# Substitutions in an antibody Fv modelled against RidA

The starting design is an antibody Fv set against helices and loops of the enamine deaminase RidA from Burkholderiales.

Starting design: VH: QVQLVQSGAEVKKPGSSVKVSCKASGGTFSDYIYSWVRQAPGQGLEWMGGIAPAKDKTNYAQKFQGRVTITADESTSTAYMELSSLRSEDTAVYYCARGPSATGFYYLEVWGQGTTVTVSS VL: QSVLTQPPSVSEAPRQRVTISCSGSSSLLLFSFANWYQQLPGKAPKLLIYYNNIRASGVSDRFSGSKSGTSASLAISGLQSEDEADYYCAAWDLSLRDYVFGGGTQLTVL

Target sequence: MQIADFPLPFSRAPYSRVMFDEDWVFVSGTIGMDYTARKLAPTVQEQTRLMLANIASYLAAADARLEHIVNYTLIIDNAEHVGAVIDTLADELPCKPTGTAMIAGIAYPGAHVEMQVIARKPAVRS

In silico complex, binder last:
């Protein structure tokens, strides 16, 4: 399995942002933040969009795309945000993977949404 | 491979409409988003809008809201852009382009050859 | 209105390195990603760099991209006459959901 180097929110984080091989990509829980500046997008909807865009950039480093996601774990910080997150995902996620959604605290202060994904890479013509 | 082949050049009168087609080959049509970008003579690139066929979702640039209509026909693997109420400043080359994600239209990987639209009296 | 600002032109000698800057709002560059396109004279644009620093398939490693805050940069090393083109940065505006191109930069290799 390979990893790609991306900024993590903690200096001694015990996890990789993304791990992959020729078939599979595993992306750790991702939030709607610019990880270099450590600045969260200001609204729940914008955090959800930026979260997806971050995940898309990590998948791209592994030669995969959002439509290749087969499973997700979705964490929403508060029930009042569920509608905004689900509506944004319905509009923006180009696939319908299996997944789990839950209400729970998110480790990064101010984050409203976090998603971990598993993707399967398309077959390469050889 | 992946190709986007556009309809031919058009000469139009002010006040009329133009509809440009973009036929995609390679890959599954609905796995991509299709954008329209224009370029007036000697000018830069200008995004007009795009469509994500899998979500039946269209986004339009604010400048073109109300004048542009973008559609897709999955059965023919063809995207369309229609621009109404044409003016002389709409004279441009119109490109279609596609990217692999419906979310955000983040990048345009494959481009068509362009369609010249001339608006003159 | 969302704007990405580029210098209108840059020039540099063959075999040297040039950088092209692109600046914009938080919703365009801080909370989104810079992409770069090359347009050779009379041709359709071609994607060079996406997601700030990922080269498109078939693009020489002489091309590299970076982003810091609300500023993005395209670097071209080992300049060749074939690099004479217009270069556009672009980004999806997270807030307005609008795809924005910079005004373009004309590169001359002297």
């Amino acid at each position: 399995m390979q990893i790609a180097d991306f900024p993590l929110p903690f200096s001694r984080a015990p996890y990789s942002r993304v791990m992959f091989d020729e078939d599979w990509v595993f992306v750790s829980g991702t939030i709607g933040m610019d990880y270099t500046a450590r600045k969260l997008a200001p609204t729940v909807q914008e955090q959800t969009r930026l979260m997806l865009a971050n995940i898309a950039s990590y998948l791209a480093a592994a030669d995969a795309r959002l439509e290749h996601i087969v499973n997700y774990t979705l964490i929403i910080d508060n029930a009042e945000h569920v509608g905004a997150v689900i509506d944004t995902l319905a509009d923006e996620l180009p696939c319908k993977p299996t997944g789990t959604a839950m209400i729970a605290g998110i480790a990064y202060p101010g984050a409203h949404v976090e998603m971990q994904v598993i993707a399967r890479k398309p077959a390469v013509r050889s | 491979q992946v190709q986007l082949v556009q309809s031919g050049a058009e000469v139009k009168k002010p006040g009329s409409s133009v509809k440009v087609s973009c036929k995609a080959s390679g890959g599954t049509f609905s796995d991509y988003i299709y954008s329209w970008v224009r370029q007036a003579p000697g000018q830069g690139l200008e995004w007009m809008g795009g469509i994500a066929p899998a979500k039946d979702k269209t986004n339009y640039a604010q400048k073109f809201q109300g004048r542009v209509t973008i559609t897709a026909d999955e059965s023919t693997s063809t995207a369309y852009m229609e621009l109404s109420s044409l003016r002389s400043e709409d004279t441009a080359v119109y490109y279609c382009a596609r990217g692999p994600s419906a979310t955000g239209f983040y990048y345009l990987e494959v481009w068509g050859q362009g369609t010249t639209v001339t608006v003159s009296s | 209105q969302s704007v990405l600002t580029q210098p209108p032109s840059v020039s540099e000698a063959p075999r040297q390195r040039v950088t092209i800057s692109c600046s914009g709002s938080s919703s365009l560059l801080l909370f989104s990603f810079a992409n770069w396109y090359q347009q050779l004279p009379g041709k359709a644009p071609k994607l060079l760099i996406y997601y700030n620093n990922i080269r498109a398939s078939g693009v020489s490693d002489r091309f590299s991209g970076s982003k810091s805050g609300t500023s993005a940069s395209l670097a071209i090393s080992g300049l060749q006459s074939e690099d004479e083109a217009d270069y556009y940065c672009a980004a999806w505006d997270l807030s307005l959901r609008d795809y924005v191109f910079g005004g373009g930069t004309q590169l001359t290799v002297l």

Numbering is sequential along each chain, and binder residues are marked heavy or light. Light Leu94, Phe31, Phe33 and Tyr51 line a helical stretch from target Glu46 to Ala60, while light Lys67 forms a salt bridge with target Asp34. The heavy CDR-H3 loop reaches target Ala53, Arg65, Leu66 and Glu92, and heavy Lys55 hydrogen-bonds to the backbone of target Ala90 and Leu93.

All structures and outcomes here are model predictions, untested by experiment. Each trial is compared with the baseline, the best design so far.

## Trial 1

Q: Light Phe31 rests against target Lys39, Leu40, Ala41 and Leu50, and light Phe33 against target Ala53 and Ser57. Would the light Phe31→Tyr + light Phe33→Asp variant be preferred over the baseline?

A: No, the baseline is predicted to bind better. The variant cannot be placed reliably, so its contacts are unknown. Adding polarity against a largely nonpolar surface may be costly, but neither substitution is isolated.

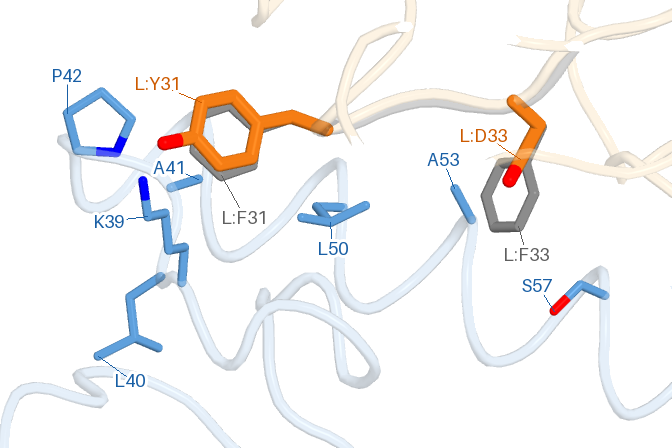
Light Phe31→Tyr + light Phe33→Asp overlaid on the earlier pose near target Leu40, Leu50 and Ala53, with old side chains gray, new ones orange and target residues blue. In every panel, a dashed line is a polar contact in that particular model; a bond that most other predictions lack is treated as absent in the text.

## Trial 2

Q: Light Leu94, in CDR-L3, lies against target Glu46 and Arg49. Would predicted binding be better or worse after light Leu94→Phe?

A: Worse, apparently. No dependable pose emerges, though a rigid ring may be too bulky where leucine fits.

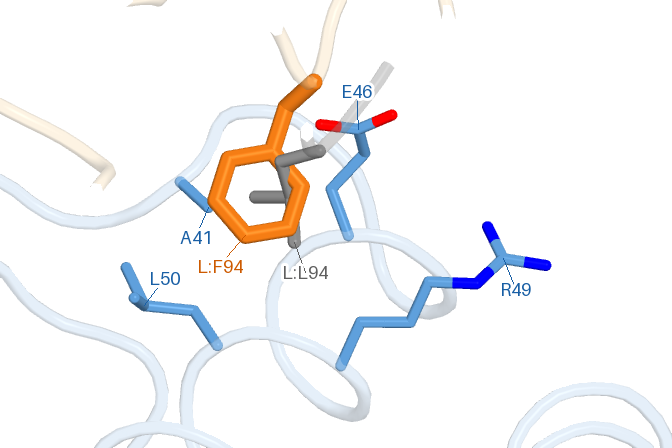
Light Leu94→Phe beside target Glu46, Arg49 and Leu50.

## Trial 3

Q: Heavy Thr103 touches target Leu66 and Glu92, light Phe31 the target's Leu40 loop, and light Leu94 target Glu46 and Arg49. Were the binder to carry heavy Thr103→Ser + light Phe31→Tyr + light Leu94→Met, how would it fare?

A: Likely worse than the baseline, with its placement uncertain. Losing a methyl, adding a hydroxyl or unbranching a side chain could each disturb a close fit.

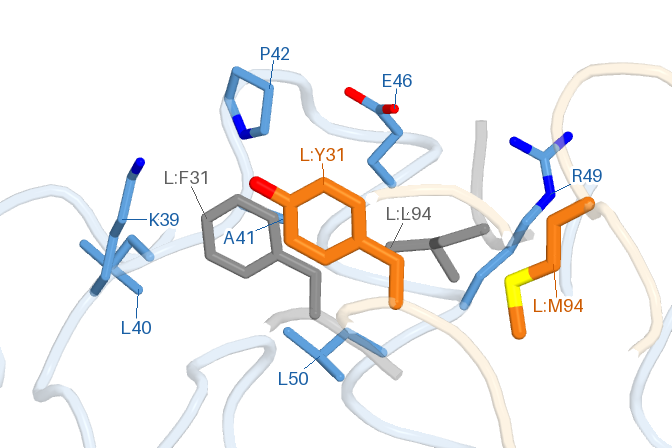
Light Phe31→Tyr + light Leu94→Met with target Leu40, Glu46, Arg49 and Leu50.

## Trial 4

Q: Heavy Tyr106 contacts target Ala53, and light Arg97 sits near the similarly charged target Arg49. Would heavy Tyr106→Leu + light Arg97→Tyr be preferred for engaging the target?

A: No, the model favors the baseline and finds no trustworthy pose for the variant. Any relief of charge repulsion may be outweighed by the altered shape at either position.

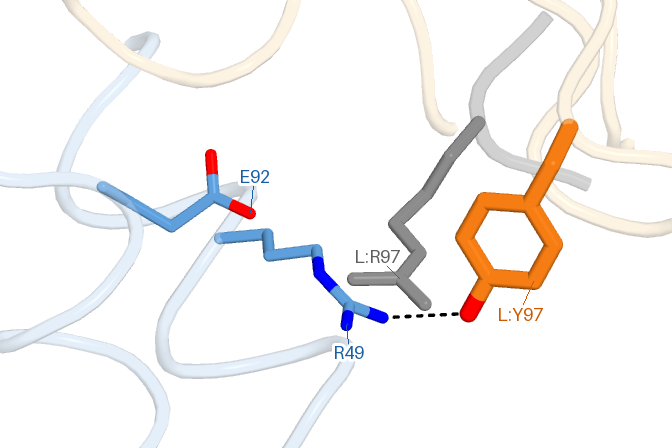
Light Arg97→Tyr near target Arg49 and Glu92.

## Trial 5

Q: Light Phe31, in CDR-L1, nestles between the target's Lys39–Ala41 loop and helical Leu50. Would modelled binding be better or worse after light Phe31→Leu?

A: Worse, by the prediction, and the new contacts are unresolved. Since leucine is also nonpolar, this lone substitution suggests that the site values the size and flatness of the ring.

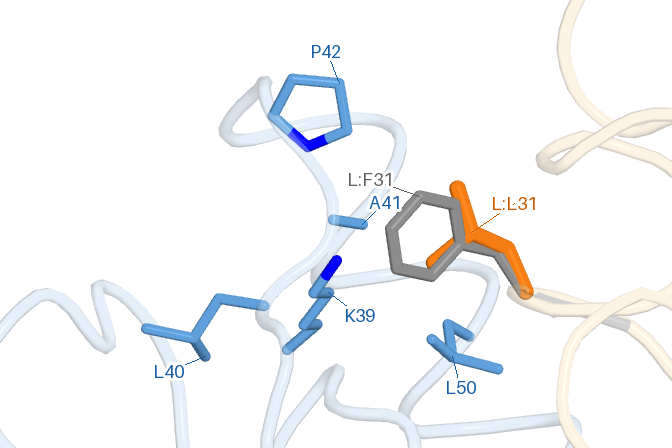
Light Phe31→Leu laid onto the earlier pose, among target Lys39, Leu40, Ala41 and Leu50.

## Trial 6

Q: Light Tyr50, a framework residue, only grazes target Ala60. Were the binder to carry light Tyr50→Gly, how would it compare with the baseline?

A: Likely worse. The variant has no reliable pose, and so faint an original contact hardly explains the result. The tyrosine may support neighboring binder loops.

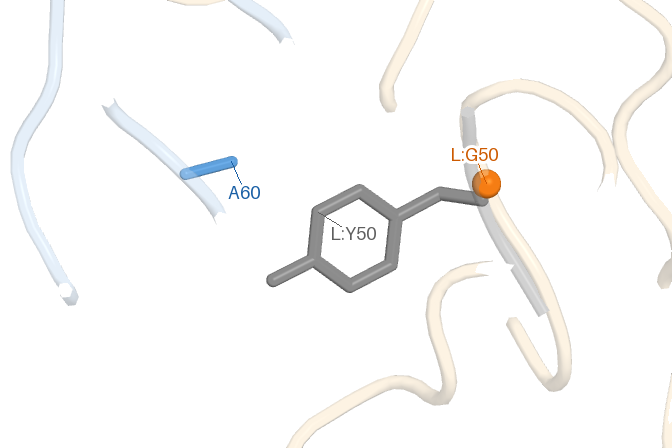
Light Tyr50→Gly superimposed on the earlier pose beside target Ala60.

## Trial 7

Q: Heavy Pro100 leans on target Arg65, and light Phe31 fills the site around target Leu40 and Leu50. Would heavy Pro100→Arg + light Phe31→Asn be preferred over the baseline?

A: No, the baseline is expected to bind better, and the variant's position is uncertain. Arginine could repel target Arg65, while small, polar asparagine could forfeit the ring's packing. Either might suffice.

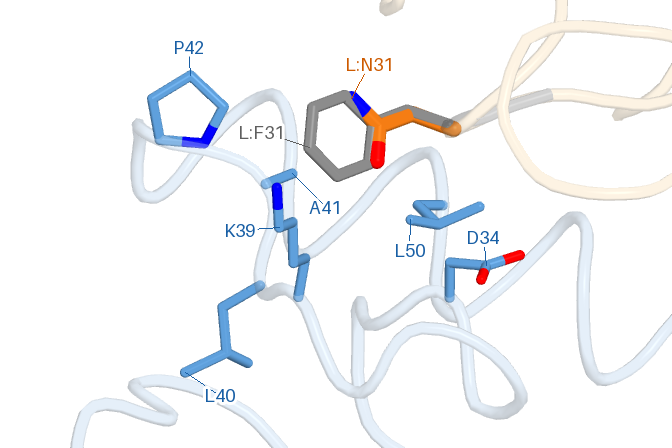
Light Phe31→Asn on the earlier pose, with target Asp34, Lys39, Leu40 and Leu50.

## Trial 8

Q: Light Phe33 covers target Ala53 and Ser57, and light Tyr51, in CDR-L2, covers target Ala56, Ser57 and Ala60. Would computed binding improve or worsen after light Phe33→Tyr + light Tyr51→Ser?

A: It appears to worsen in the model, which gives no clear pose. Serine may leave the alanine-rich helix face uncovered, although the added hydroxyl at light position 33 could also contribute.

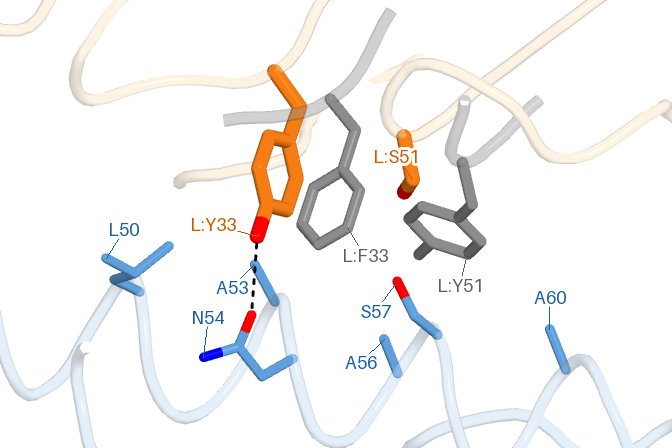
Light Phe33→Tyr + light Tyr51→Ser along target Ala53, Ala56, Ser57 and Ala60.

## Trial 9

Q: Light Tyr51 lies over target Ala56, Ser57 and Ala60, while light Arg97 neighbors target Arg49. Were the binder to carry light Tyr51→Arg + light Arg97→Pro, how would it fare?

A: Likely worse than the baseline, and its contacts cannot be assigned. A charged side chain may suit the target's alanines poorly, or proline may distort CDR-L3.

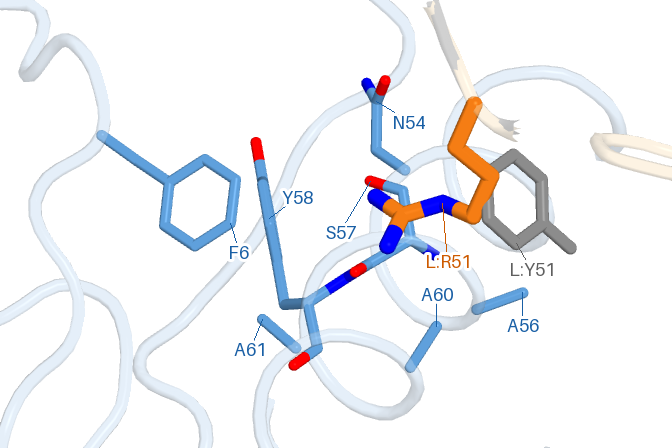
Light Tyr51→Arg overlaid on the earlier pose near target Ala56, Ser57 and Ala60.

## Trial 10

Q: Heavy Tyr32, in CDR-H1, brushes target Arg65. Would the heavy Tyr32→Trp variant be preferred over the baseline?

A: Yes, it is predicted to bind better and becomes the baseline. The tryptophan makes no consistent target contact here, so contacts do not explain the gain. Its larger ring might steady the surrounding loops.

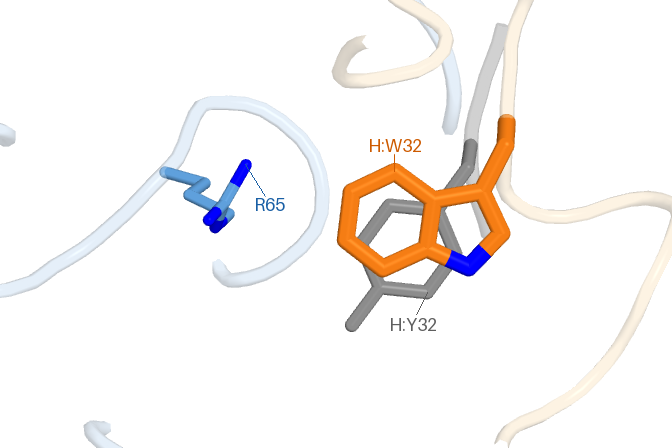
Heavy Tyr32→Trp with target Arg65.

## Trial 11

Q: Heavy Asp31 has no lasting contact with the target, and light Ile54 meets target Ala60. Would predicted binding be better or worse after heavy Asp31→Glu + light Ile54→Leu?

A: Better, according to the model, and both join heavy Trp32 in the baseline. Heavy Glu31 just reaches target Arg65 and Glu67, while light Leu54 stays against target Ala60. The longer acid may bring its charge nearer the arginine, or leucine may fit the helix better; the trial cannot separate these.

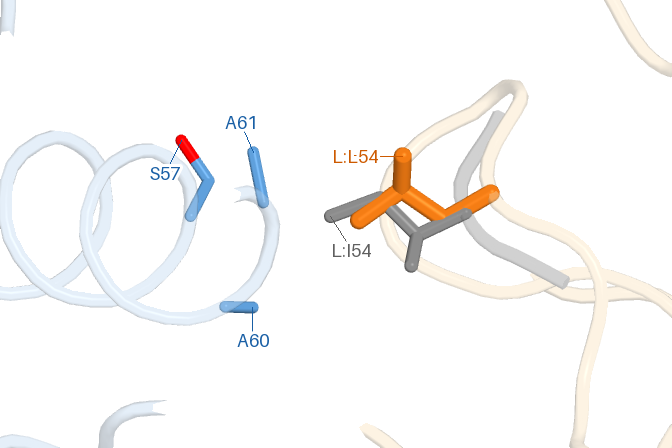
Light Ile54→Leu beside target Ser57, Ala60 and Ala61.

## Trial 12

Q: In CDR-H3, heavy Pro100 contacts target Arg65, heavy Ser101 skims target Glu67 and Pro94, and heavy Tyr106 meets target Ala53. Were the binder to carry heavy Pro100→Asp + heavy Ser101→Gly + heavy Tyr106→Phe, how would it fare?

A: Likely far better than the baseline, and all three are carried forward. Heavy Asp100 lies against target Arg65 and forms a salt bridge with it. Heavy Gly101 grazes target Leu66, and heavy Phe106 has no persistent target contact.

Elsewhere, heavy Glu31 gains a backbone hydrogen bond to target Arg65, heavy Thr103 gains packing against target Glu92, and heavy Ala102 trades target Pro94 for Ala53. Light Phe31 loses touch with target Pro42. Charge pairing and a resettled loop plausibly explain the gain, but the credit belongs to the set.

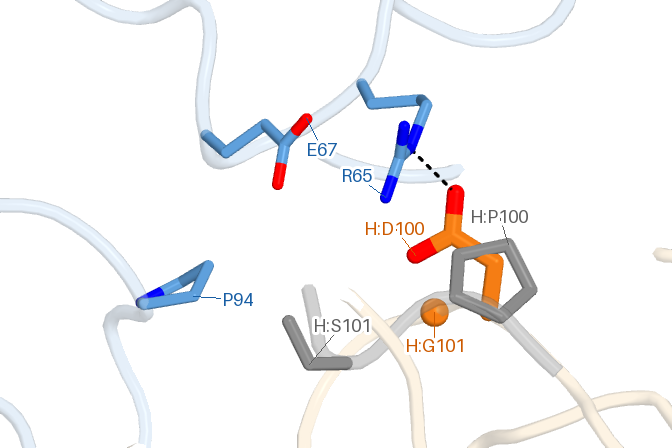
Heavy Pro100→Asp + heavy Ser101→Gly with target Arg65, Glu67 and Pro94.

## Trial 13

Q: Heavy Gly104 now lacks a stable target contact, heavy Phe105 rests on target Arg49, Leu50 and Ala53, and light Arg97 touches target Arg49. Would heavy Gly104→Ile + heavy Phe105→Gln + light Arg97→Lys be preferred?

A: No, the baseline is predicted to bind far better and is kept. Heavy Ile104 contacts target Arg49, Leu52, Ala53 and Glu92, but heavy Gln105 scarcely reaches target Ala53. Light Lys97 keeps the like charge near target Arg49 without the packing.

Light Phe31 regains target Pro42, while the heavy Glu31 backbone hydrogen bond and the recently gained packing of heavy Ala102 and Thr103 disappear. Removing the ring or replacing glycine with bulk may unsettle CDR-H3 despite the isoleucine's new contacts.

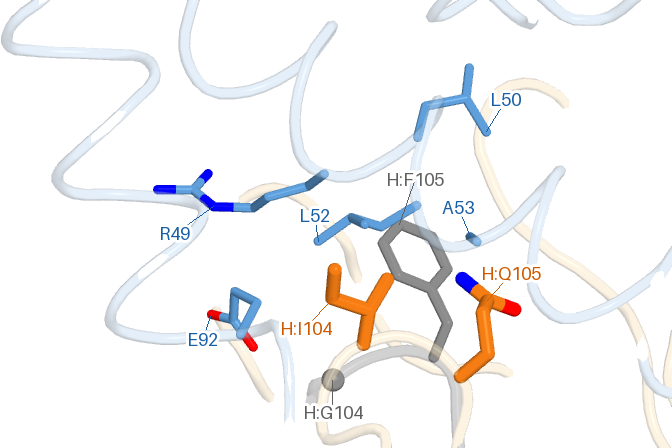
Heavy Gly104→Ile + heavy Phe105→Gln among target Arg49, Leu50, Leu52, Ala53 and Glu92.

## Trial 14

Q: Light Phe33 now spans target Ala53, Asn54 and Ser57. Would modelled binding be better or worse after light Phe33→Leu?

A: Worse, the prediction suggests, so the baseline stands. Light Leu33 retains only target Ala53. Light Phe31 picks up target Pro42, but heavy Glu31 loses its backbone hydrogen bond to target Arg65, and heavy Ala102 leaves target Ala53. Leucine probably covers too little of the helix.

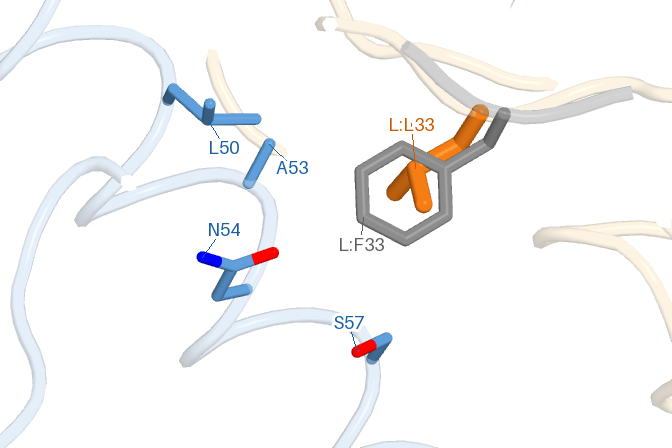
Light Phe33→Leu beside target Leu50, Ala53, Asn54 and Ser57.

## The resulting design

The best design comes from trial 12 and carries heavy Asp31→Glu + heavy Tyr32→Trp + heavy Pro100→Asp + heavy Ser101→Gly + heavy Tyr106→Phe + light Ile54→Leu. It is predicted to bind far better than the start, with moderate confidence in its modelled interface.

Final design: VH: QVQLVQSGAEVKKPGSSVKVSCKASGGTFSEWIYSWVRQAPGQGLEWMGGIAPAKDKTNYAQKFQGRVTITADESTSTAYMELSSLRSEDTAVYYCARGDGATGFFYLEVWGQGTTVTVSS VL: QSVLTQPPSVSEAPRQRVTISCSGSSSLLLFSFANWYQQLPGKAPKLLIYYNNLRASGVSDRFSGSKSGTSASLAISGLQSEDEADYYCAAWDLSLRDYVFGGGTQLTVL

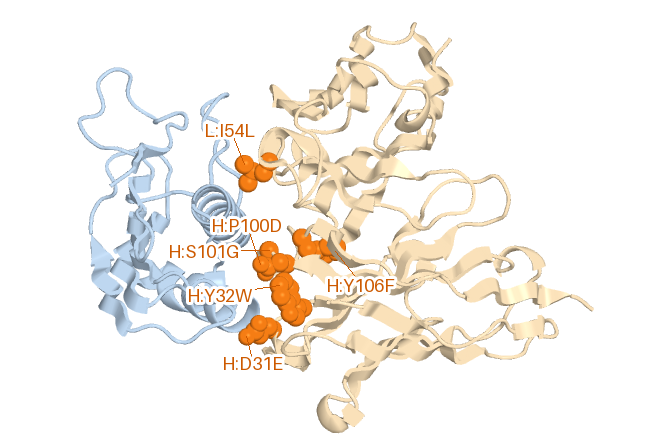
The whole final complex, with the target pale blue, the binder pale orange and side chains that differ from the start as orange spheres.

## What this target wants from a binder

The predictions favor aromatic cover along the target's Arg49–Ala60 helix face and the adjacent loop, supplied by light Phe31, Phe33 and Tyr51 and heavy Phe105. The evidence is clearest at light positions 31 and 33, where leucine alone fares worse than phenylalanine. Light Leu94 and Leu54 provide aliphatic packing at either end.

Around target Arg65, the favored design offers acids and a large ring. In the final model, heavy Glu31 and Asp100 form salt bridges with it and heavy Trp32 lies against it, although neither acid is tested alone. Heavy Lys55 and light Lys67 keep their polar contacts but are never varied.

The predictions argue against phenylalanine at light position 94 and glycine at light position 50. Less certainly, since these changes come in combinations, they discourage placing positive charge beside target Arg65, adding bulk at heavy Gly104, and replacing the contacting rings with polar or charged side chains.